How does a binder grip a surface made largely of short strands and loops, where small side chains leave the backbone exposed? It has to find partners for polar backbone groups while also covering scattered nonpolar side chains. That is the problem posed to a nanobody by this site on the small subunit of assimilatory nitrite reductase (NAD(P)H) from Gammaproteobacteria.

Target sequence: MAWTSVCKINDILPNAGAAALLGDTQVAIFRVQDQFFALSNRDPFSQANVLSRGIVGSLDGKLVVASPIYKQHFTLDGGQCLEDPDVSIPHYAVRVDGDAVQISLSAE

Starting nanobody: QVQLVETGGGLVQPGGSLRLSCTASGYTAEFHSDNWVRQAPGKGLEWLSGIIVDIGITYYVDSVKGRFTISRDNAKNTLYLQMNSLQPDDTAVYFCARKEMGGTGGGGYDYWGQGTQVTVSS

In silico complex, binder last:
């Protein structure tokens, strides 16, 4: 399992998002309090790399991001679209090592 | 070009209440979230609560649920934070901040107020 350091903890403000390019994969990284989550940055409905520019929130007890284009919600922990159960996006493992936020693109 | 101004801070005894206000001026994007964030002396930023304005959904960090209530007066373009049961560890500068849908993807918020000091002390 290969881990890539992408930023420091405080490079992402609480409940905000940032984009990172890991090889050919554009990843949206979100912070909620002290936890970090990583999803594909690609919105499958618009096909644009925009999820890091969405709004993080909580809906029905689930942490989500709302996409800026058509406002679908994707769960932060699994990439599941709330509006369409047949749609999901890739999600990636995240850890914090010291003050470094690290992502693994390996299948998890 | 949004300007955010917080008011309502001050000195309050433990167990007391305060209501913070944040008035926005300038252009307001149709889709945005308004947020309350605080910074205690010598500590980092702590997000407390947010509201998604166009659909009215509110959310809170678990540590303030039941004590703090976010609300908004859309006619006045004003965000509120009602804070009850205040304790000394609630002492901080309280900021309102706005993230616009489609705005920054660089890990931050698009607009910030200058903050209002809340001090909880005997």
């Amino acid at each position: 399992m290969a881990w890539t350091s992408v930023c420091k903890i405080n490079d992402i403000l609480p409940n905000a998002g940032a984009a990172a390019l890991l090889g050919d994969t554009q990843v949206a990284i979100f912070r909620v309090q002290d936890q970090f989550f990583a999803l594909s940055n690609r919105d499958p409905f618009s096909q644009a790399n925009v999820l890091s520019r969405g709004i993080v929130g909580s809906l029905d007890g689930k942490l989500v991001v709302a996409s800026p284009i058509y406002k679908q919600h994707f769960t932060l922990d699994g990439g599941q679209c709330l509006e369409d159960p047949d749609v999901s996006i890739p999600h990636y493992a995240v850890r914090v090592d010291g003050d470094a936020v690290q992502i693994s693109l390996s299948a998890e | 070009q949004v300007q955010l101004v917080e008011t309502g801070g001050g000195l309050v005894q433990p167990g007391g209440s305060l209501r913070l206000s944040c008035t926005a001026s300038g252009y307001t994007a149709e889709f945005h979230s308004d947020n309350w964030v605080r910074q205690a002396p010598g500590k980092g930023l702590e997000w407390l609560s947010g509201i998604i304005v166009d659909i009215g959904i509110t959310y809170y960090v678990d540590s303030v649920k039941g004590r703090f209530t976010i609300s908004r007066d859309n006619a006045k373009n004003t965000l509120y934070l009602q804070m009850n049961s205040l304790q000394p560890d609630d002492t901080a500068v309280y900021f309102c901040a706005r993230k616009e849908m489609g705005g920054t993807g660089g890990g931050g918020y698009d607009y910030w107020g200058q903050g209002t000091q809340v001090t909880v002390s005997s």

All structures and binding effects here are computed, and none has been tested by experiment. Numbering is sequential along each chain, with no antibody scheme. Each variant is made from the running best, initially the starting nanobody, and compared with it.

## G107->S

Binder G107, in CDR3, forms backbone hydrogen bonds with target L13 and G17. What does serine do here?

Prediction: The mutation is expected to reduce affinity greatly. The variant cannot be placed reliably on the target, perhaps because the backbones approach too closely to admit a side chain.

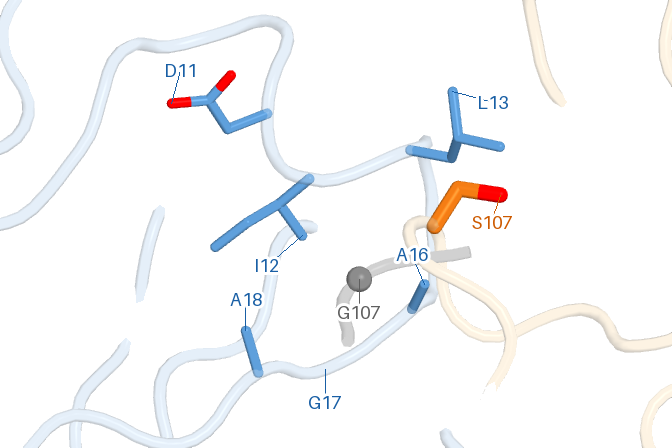
G107->S laid onto the earlier pose near target L13 and G17, with the old side chain gray, the new one orange and target residues blue. These views use one predicted model apiece and draw its polar contacts as dashes; the text counts only contacts that most of the models share.

## G107->V

What if branched, nonpolar valine replaces binder G107 beside target L13 and G17?

Prediction: The calculation strongly disfavors it and yields no dependable binding geometry. Branching next to the backbone probably obstructs the pairing with the target.

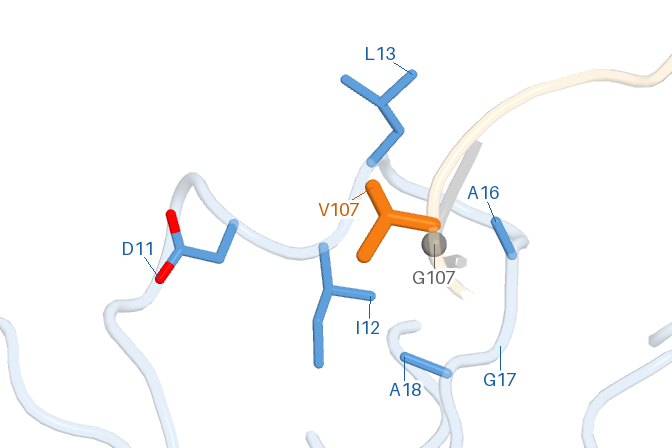
G107->V near target L13, A16 and G17.

## K99->E

Binder K99, in CDR3, only grazes target S52, R53, G54 and I55. What follows from reversing its charge?

Prediction: The modelled interaction gets much weaker, and the binder's placement becomes uncertain. Such light contacts hardly explain the loss, though lysine's shape and charge may suit the nearby backbone carbonyls.

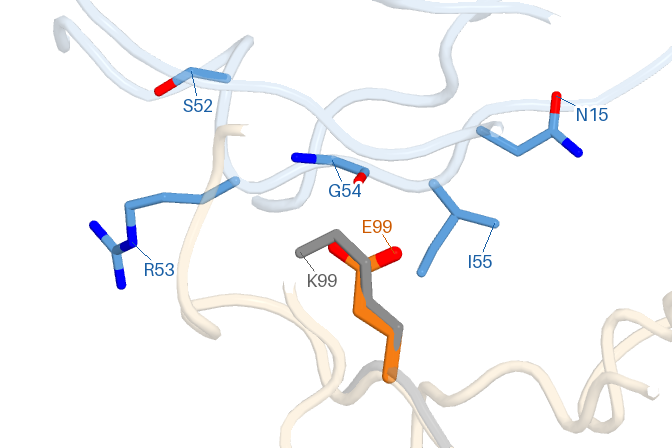
K99->E laid onto the earlier pose, beside target S52 to I55.

## Y59->F

Binder Y59, in CDR2, lightly brushes target G57 and S58. What happens when phenylalanine removes its hydroxyl?

Prediction: The mutation is expected to enhance affinity and joins the running best. F59 rests against different target residues, V32 and Q33. Losing the hydroxyl may let the side chain settle onto this patch.

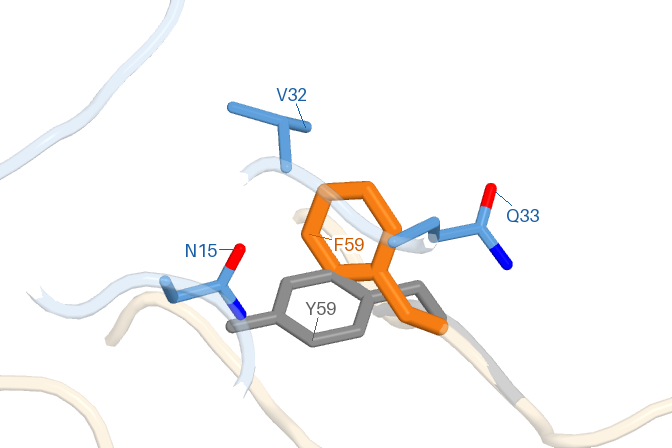
Y59->F near target N15, V32 and Q33, with the old binder laid onto the new pose.

## H32->L

Binder H32, in CDR1, makes only glancing contact with target I55. How does leucine compare?

Prediction: It is computed to be highly unfavorable, with no trustworthy arrangement of the complex. The old contact does not account for this. Histidine may instead help support the nanobody's own loops.

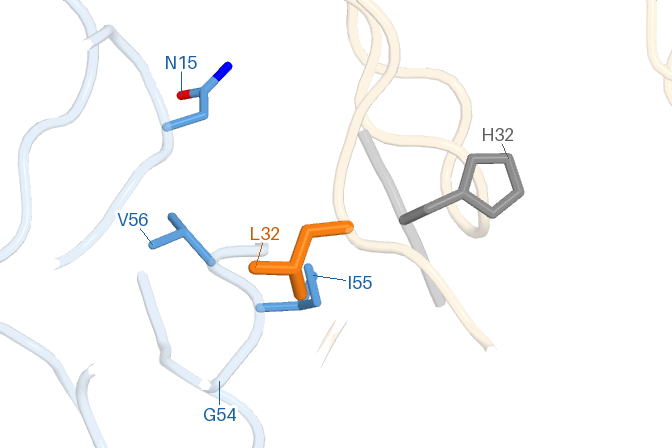
H32->L laid onto the earlier pose, near target G54, I55 and V56.

## G107->F

How does an aromatic ring fare in place of binder G107, the backbone partner of target L13 and G17?

Prediction: Expected affinity falls sharply, and the binding mode is unresolved. The ring likely needs more room than the paired backbones leave.

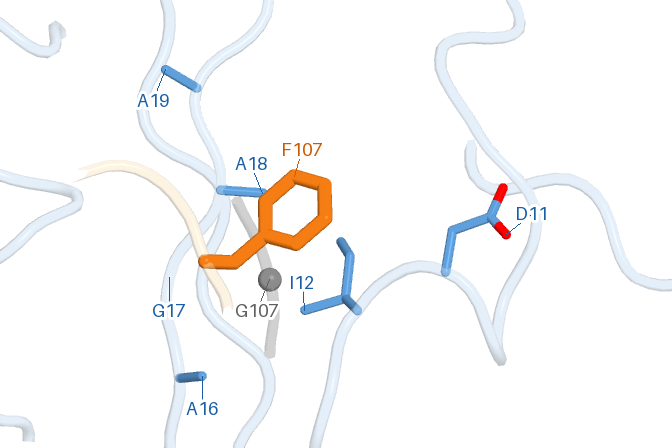
G107->F near target I12, A16, G17 and A18.

## G103->Q

The backbone of binder G103, in CDR3, hydrogen-bonds to target R53. What does a long, polar glutamine change?

Prediction: The variant is disfavored by the calculation. Its position is too uncertain to assign new contacts. Glycine may permit a bend in the loop that glutamine adopts less easily.

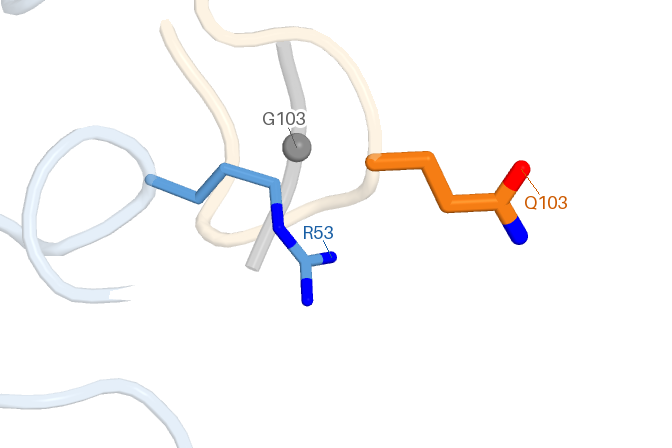
G103->Q beside target R53.

## M101->W

Binder M101, in CDR3, lies against target I55, A66, P68 and K71. What is the effect of the larger tryptophan?

Prediction: The modelled interaction gets weaker. W101 contacts target G54, I55, S67, P68 and K71 and hydrogen-bonds to the backbone of A66 and S67, so the contacts alone do not explain the decline. Flexible methionine may fit this largely nonpolar patch with less strain than a rigid ring system.

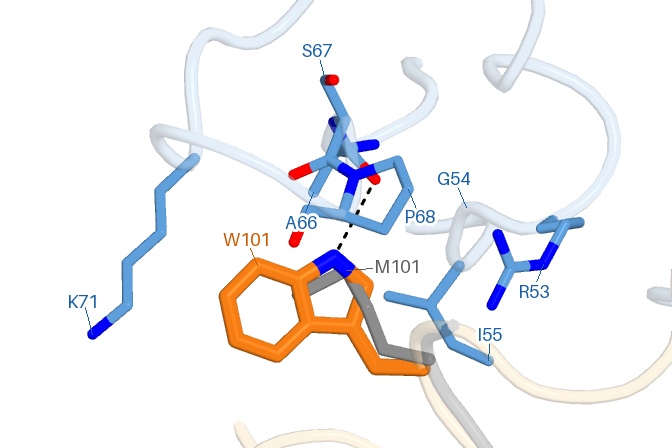
M101->W among target I55, A66, S67, P68 and K71.

## G107->M

Methionine is long but unbranched. What happens when it replaces binder G107 against target L13 and G17?

Prediction: It is computed to be very unfavorable, and no reliable complex emerges. A flexible side chain presumably still crowds the backbone where it attaches.

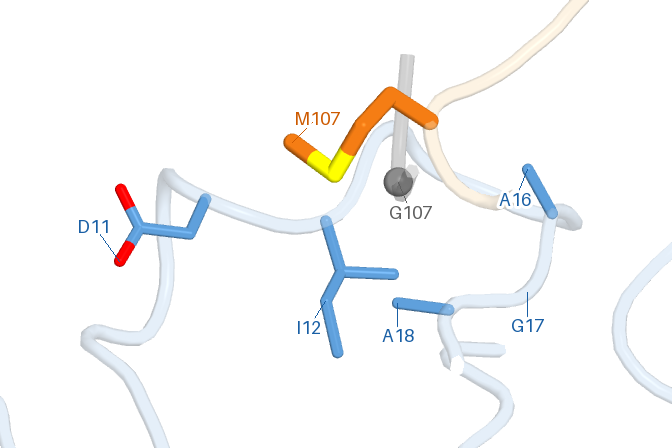
G107->M near target I12, A16 and G17.

## Y109->I

Binder Y109, in CDR3, leans on target L13 and hydrogen-bonds to the backbone of P14. How does isoleucine perform there?

Prediction: The mutation is expected to reduce affinity substantially, leaving the binder's orientation in doubt. Isoleucine is nonpolar but has neither a flat ring nor a hydroxyl, so it probably cannot reproduce tyrosine's combined packing and hydrogen bonding.

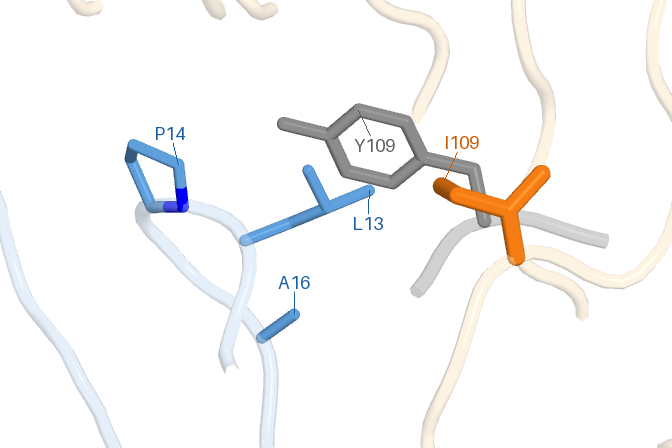
Y109->I beside target L13, P14 and A16.

## I52->T

Binder I52, in CDR2, sits against target G57. What comes of a smaller, polar threonine?

Prediction: The calculation favors it, and the running best now carries T52 with F59. T52 hydrogen-bonds to the backbone of target V56. Elsewhere, binder I55 gains contact with target L59, binder I57 with target G57, and binder K99 with target A16. Threonine plausibly satisfies an exposed strand edge while letting its neighbors sit closer.

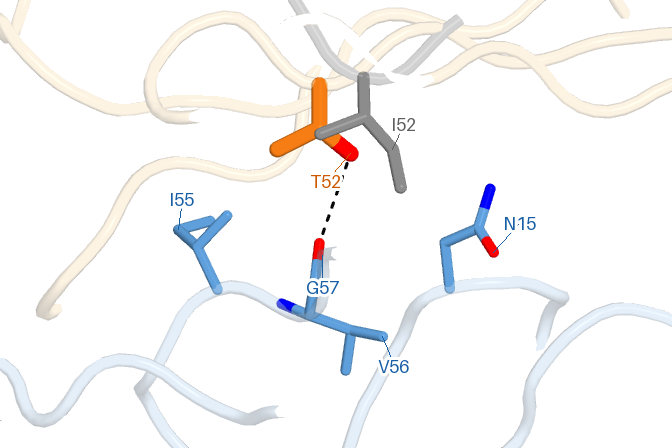
I52->T beside target I55, V56 and G57.

## F31->Y

Binder F31, in CDR1, rests on target K71. What does adding a hydroxyl to its ring do?

Prediction: The modelled interaction gets stronger, and Y31 is carried forward. It keeps contact with target K71, reaches target I55 and A66, and hydrogen-bonds to target H73. That bond likely anchors the ring, outweighing a contact lost between binder F59 and target N15.

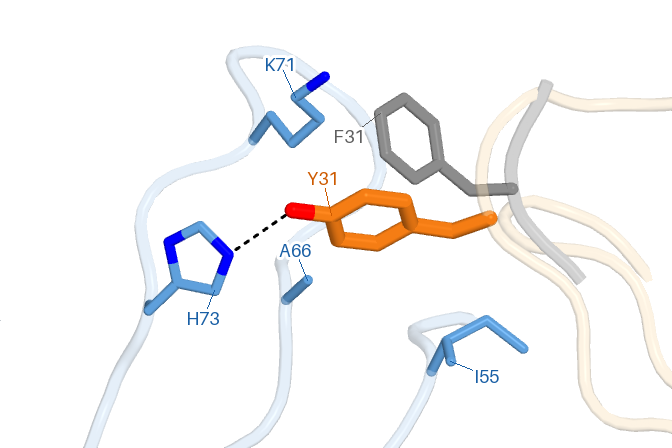
F31->Y among target I55, A66, K71 and H73.

## G105->A

Binder G105, in CDR3, shares a backbone hydrogen bond with target A19. How is alanine's methyl group received?

Prediction: Expected affinity is essentially unchanged, so the running best keeps glycine. A105 preserves the bond and touches target R53, while binder I55 gains contact with target I55 and binder W112 with target L13. There seems to be room for a methyl, though the added contacts bring no clear benefit.

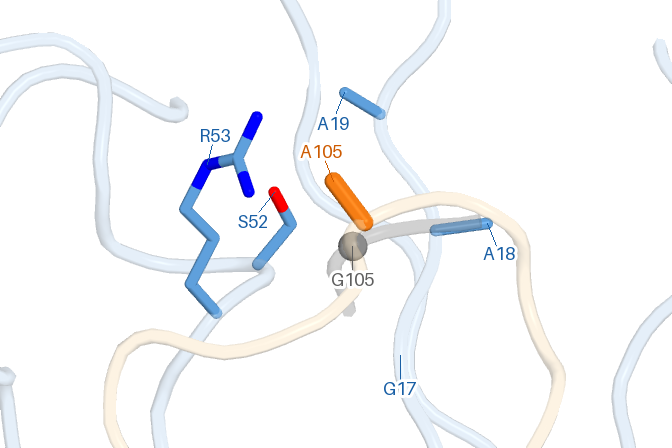
G105->A near target A18, A19 and R53.

## K99->R

Binder K99 now lies against target A16 and I55. What if arginine supplies the positive charge instead?

Prediction: The variant is strongly disfavored by the calculation. R99 still touches target A16 and hydrogen-bonds to the backbone of S52 and G54, but loses target I55. Binder F59 regains target N15, while binder T52 loses its bond to target V56. The broader arginine tip may shift the neighboring interface. Given the glutamate result too, this position appears to need lysine's shape, and positive charge alone seems insufficient.

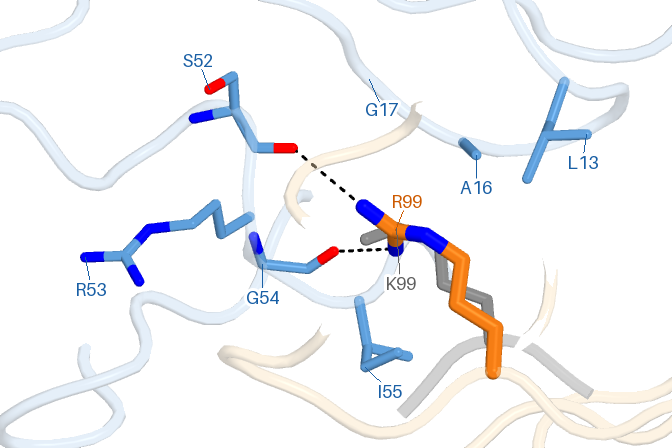
K99->R among target A16, S52, G54 and I55.

## F59->R

Binder F59 covers target V32 and Q33. How does a charged arginine compare?

Prediction: The modelled interaction stays about as strong, and F59 is retained. R59 keeps contact with target Q33 but not V32. Lying against Q33, which the original tyrosine does not do, may matter more than having a ring.

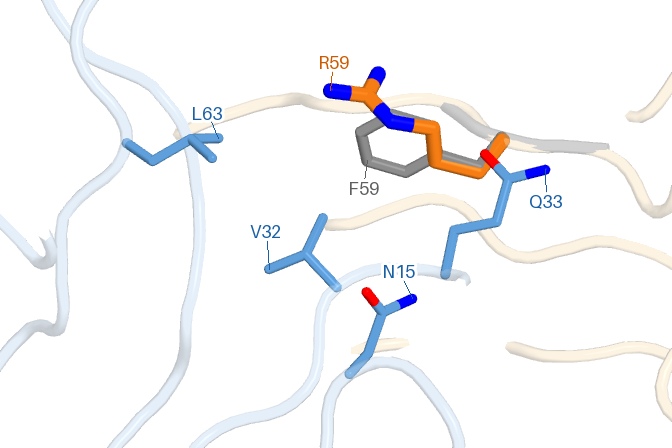
F59->R near target V32, Q33 and L63.

## G107->L

Leucine branches farther from the backbone than valine. How does it fare in place of binder G107, opposite target L13 and G17?

Prediction: The modelled interaction becomes far weaker, with no well-defined placement. Serine, valine, phenylalanine, methionine and leucine all behave alike here, suggesting a need for glycine's small size or its backbone freedom.

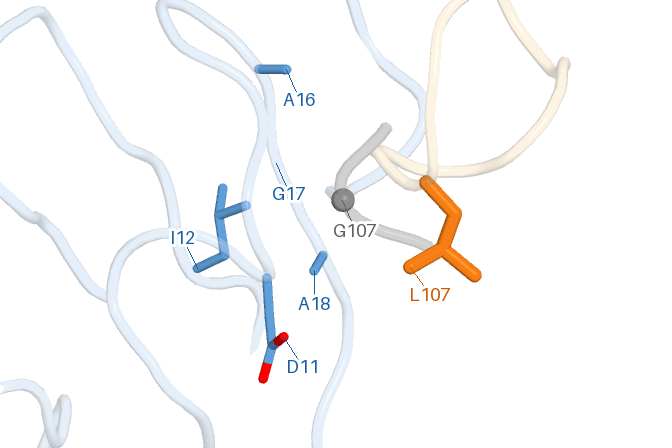
G107->L near target I12, A16, G17 and A18.

## What does this target want from a binder?

The best design overall combines Y59->F, I52->T and F31->Y. It is computed to be far more favorable than the start, and its interface is modelled with confidence.

Final nanobody: QVQLVETGGGLVQPGGSLRLSCTASGYTAEYHSDNWVRQAPGKGLEWLSGITVDIGITFYVDSVKGRFTISRDNAKNTLYLQMNSLQPDDTAVYFCARKEMGGTGGGGYDYWGQGTQVTVSS

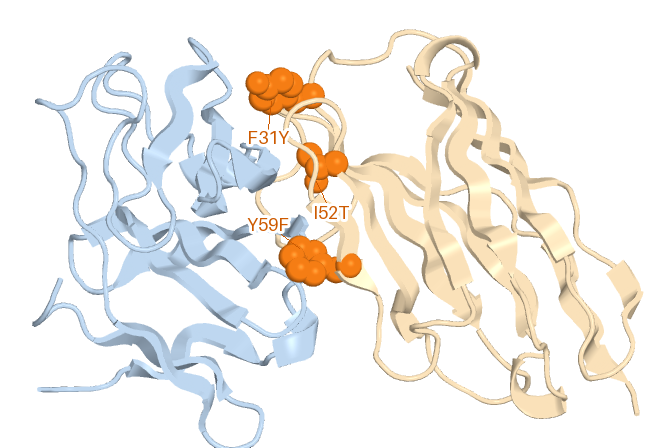
The final complex, with the target pale blue, the binder pale orange and the side chains that differ from the start as orange spheres.

The predictions favor a CDR3 that meets the target backbone to backbone, with binder G102 pairing with target R53, G105 with target A19, and G107 with target L13 and G17. Around these they favor lysine at binder position 99 against target A16 and I55, flexible methionine at 101 on the patch around target P68, and tyrosine at 109 over target L13 and P14.

In the other loops, the calculation favors hydroxyls that have a partner: binder T52 with the backbone of target V56, and binder Y31 with target H73. Binder position 59 accepts phenylalanine or arginine against target Q33. The model also shows a salt bridge from binder E30 to target K71, and binder I55 and I57 lying along the target strand around G57, though no variant tests these.

The predictions argue against any of the tested side chains at binder position 107, glutamine at 103, glutamate or arginine at 99, tryptophan at 101, leucine at 32 and isoleucine at 109. Alanine at 105 is merely tolerated. Overall, they favor close backbone fit and well-placed hydrogen bonds over added bulk.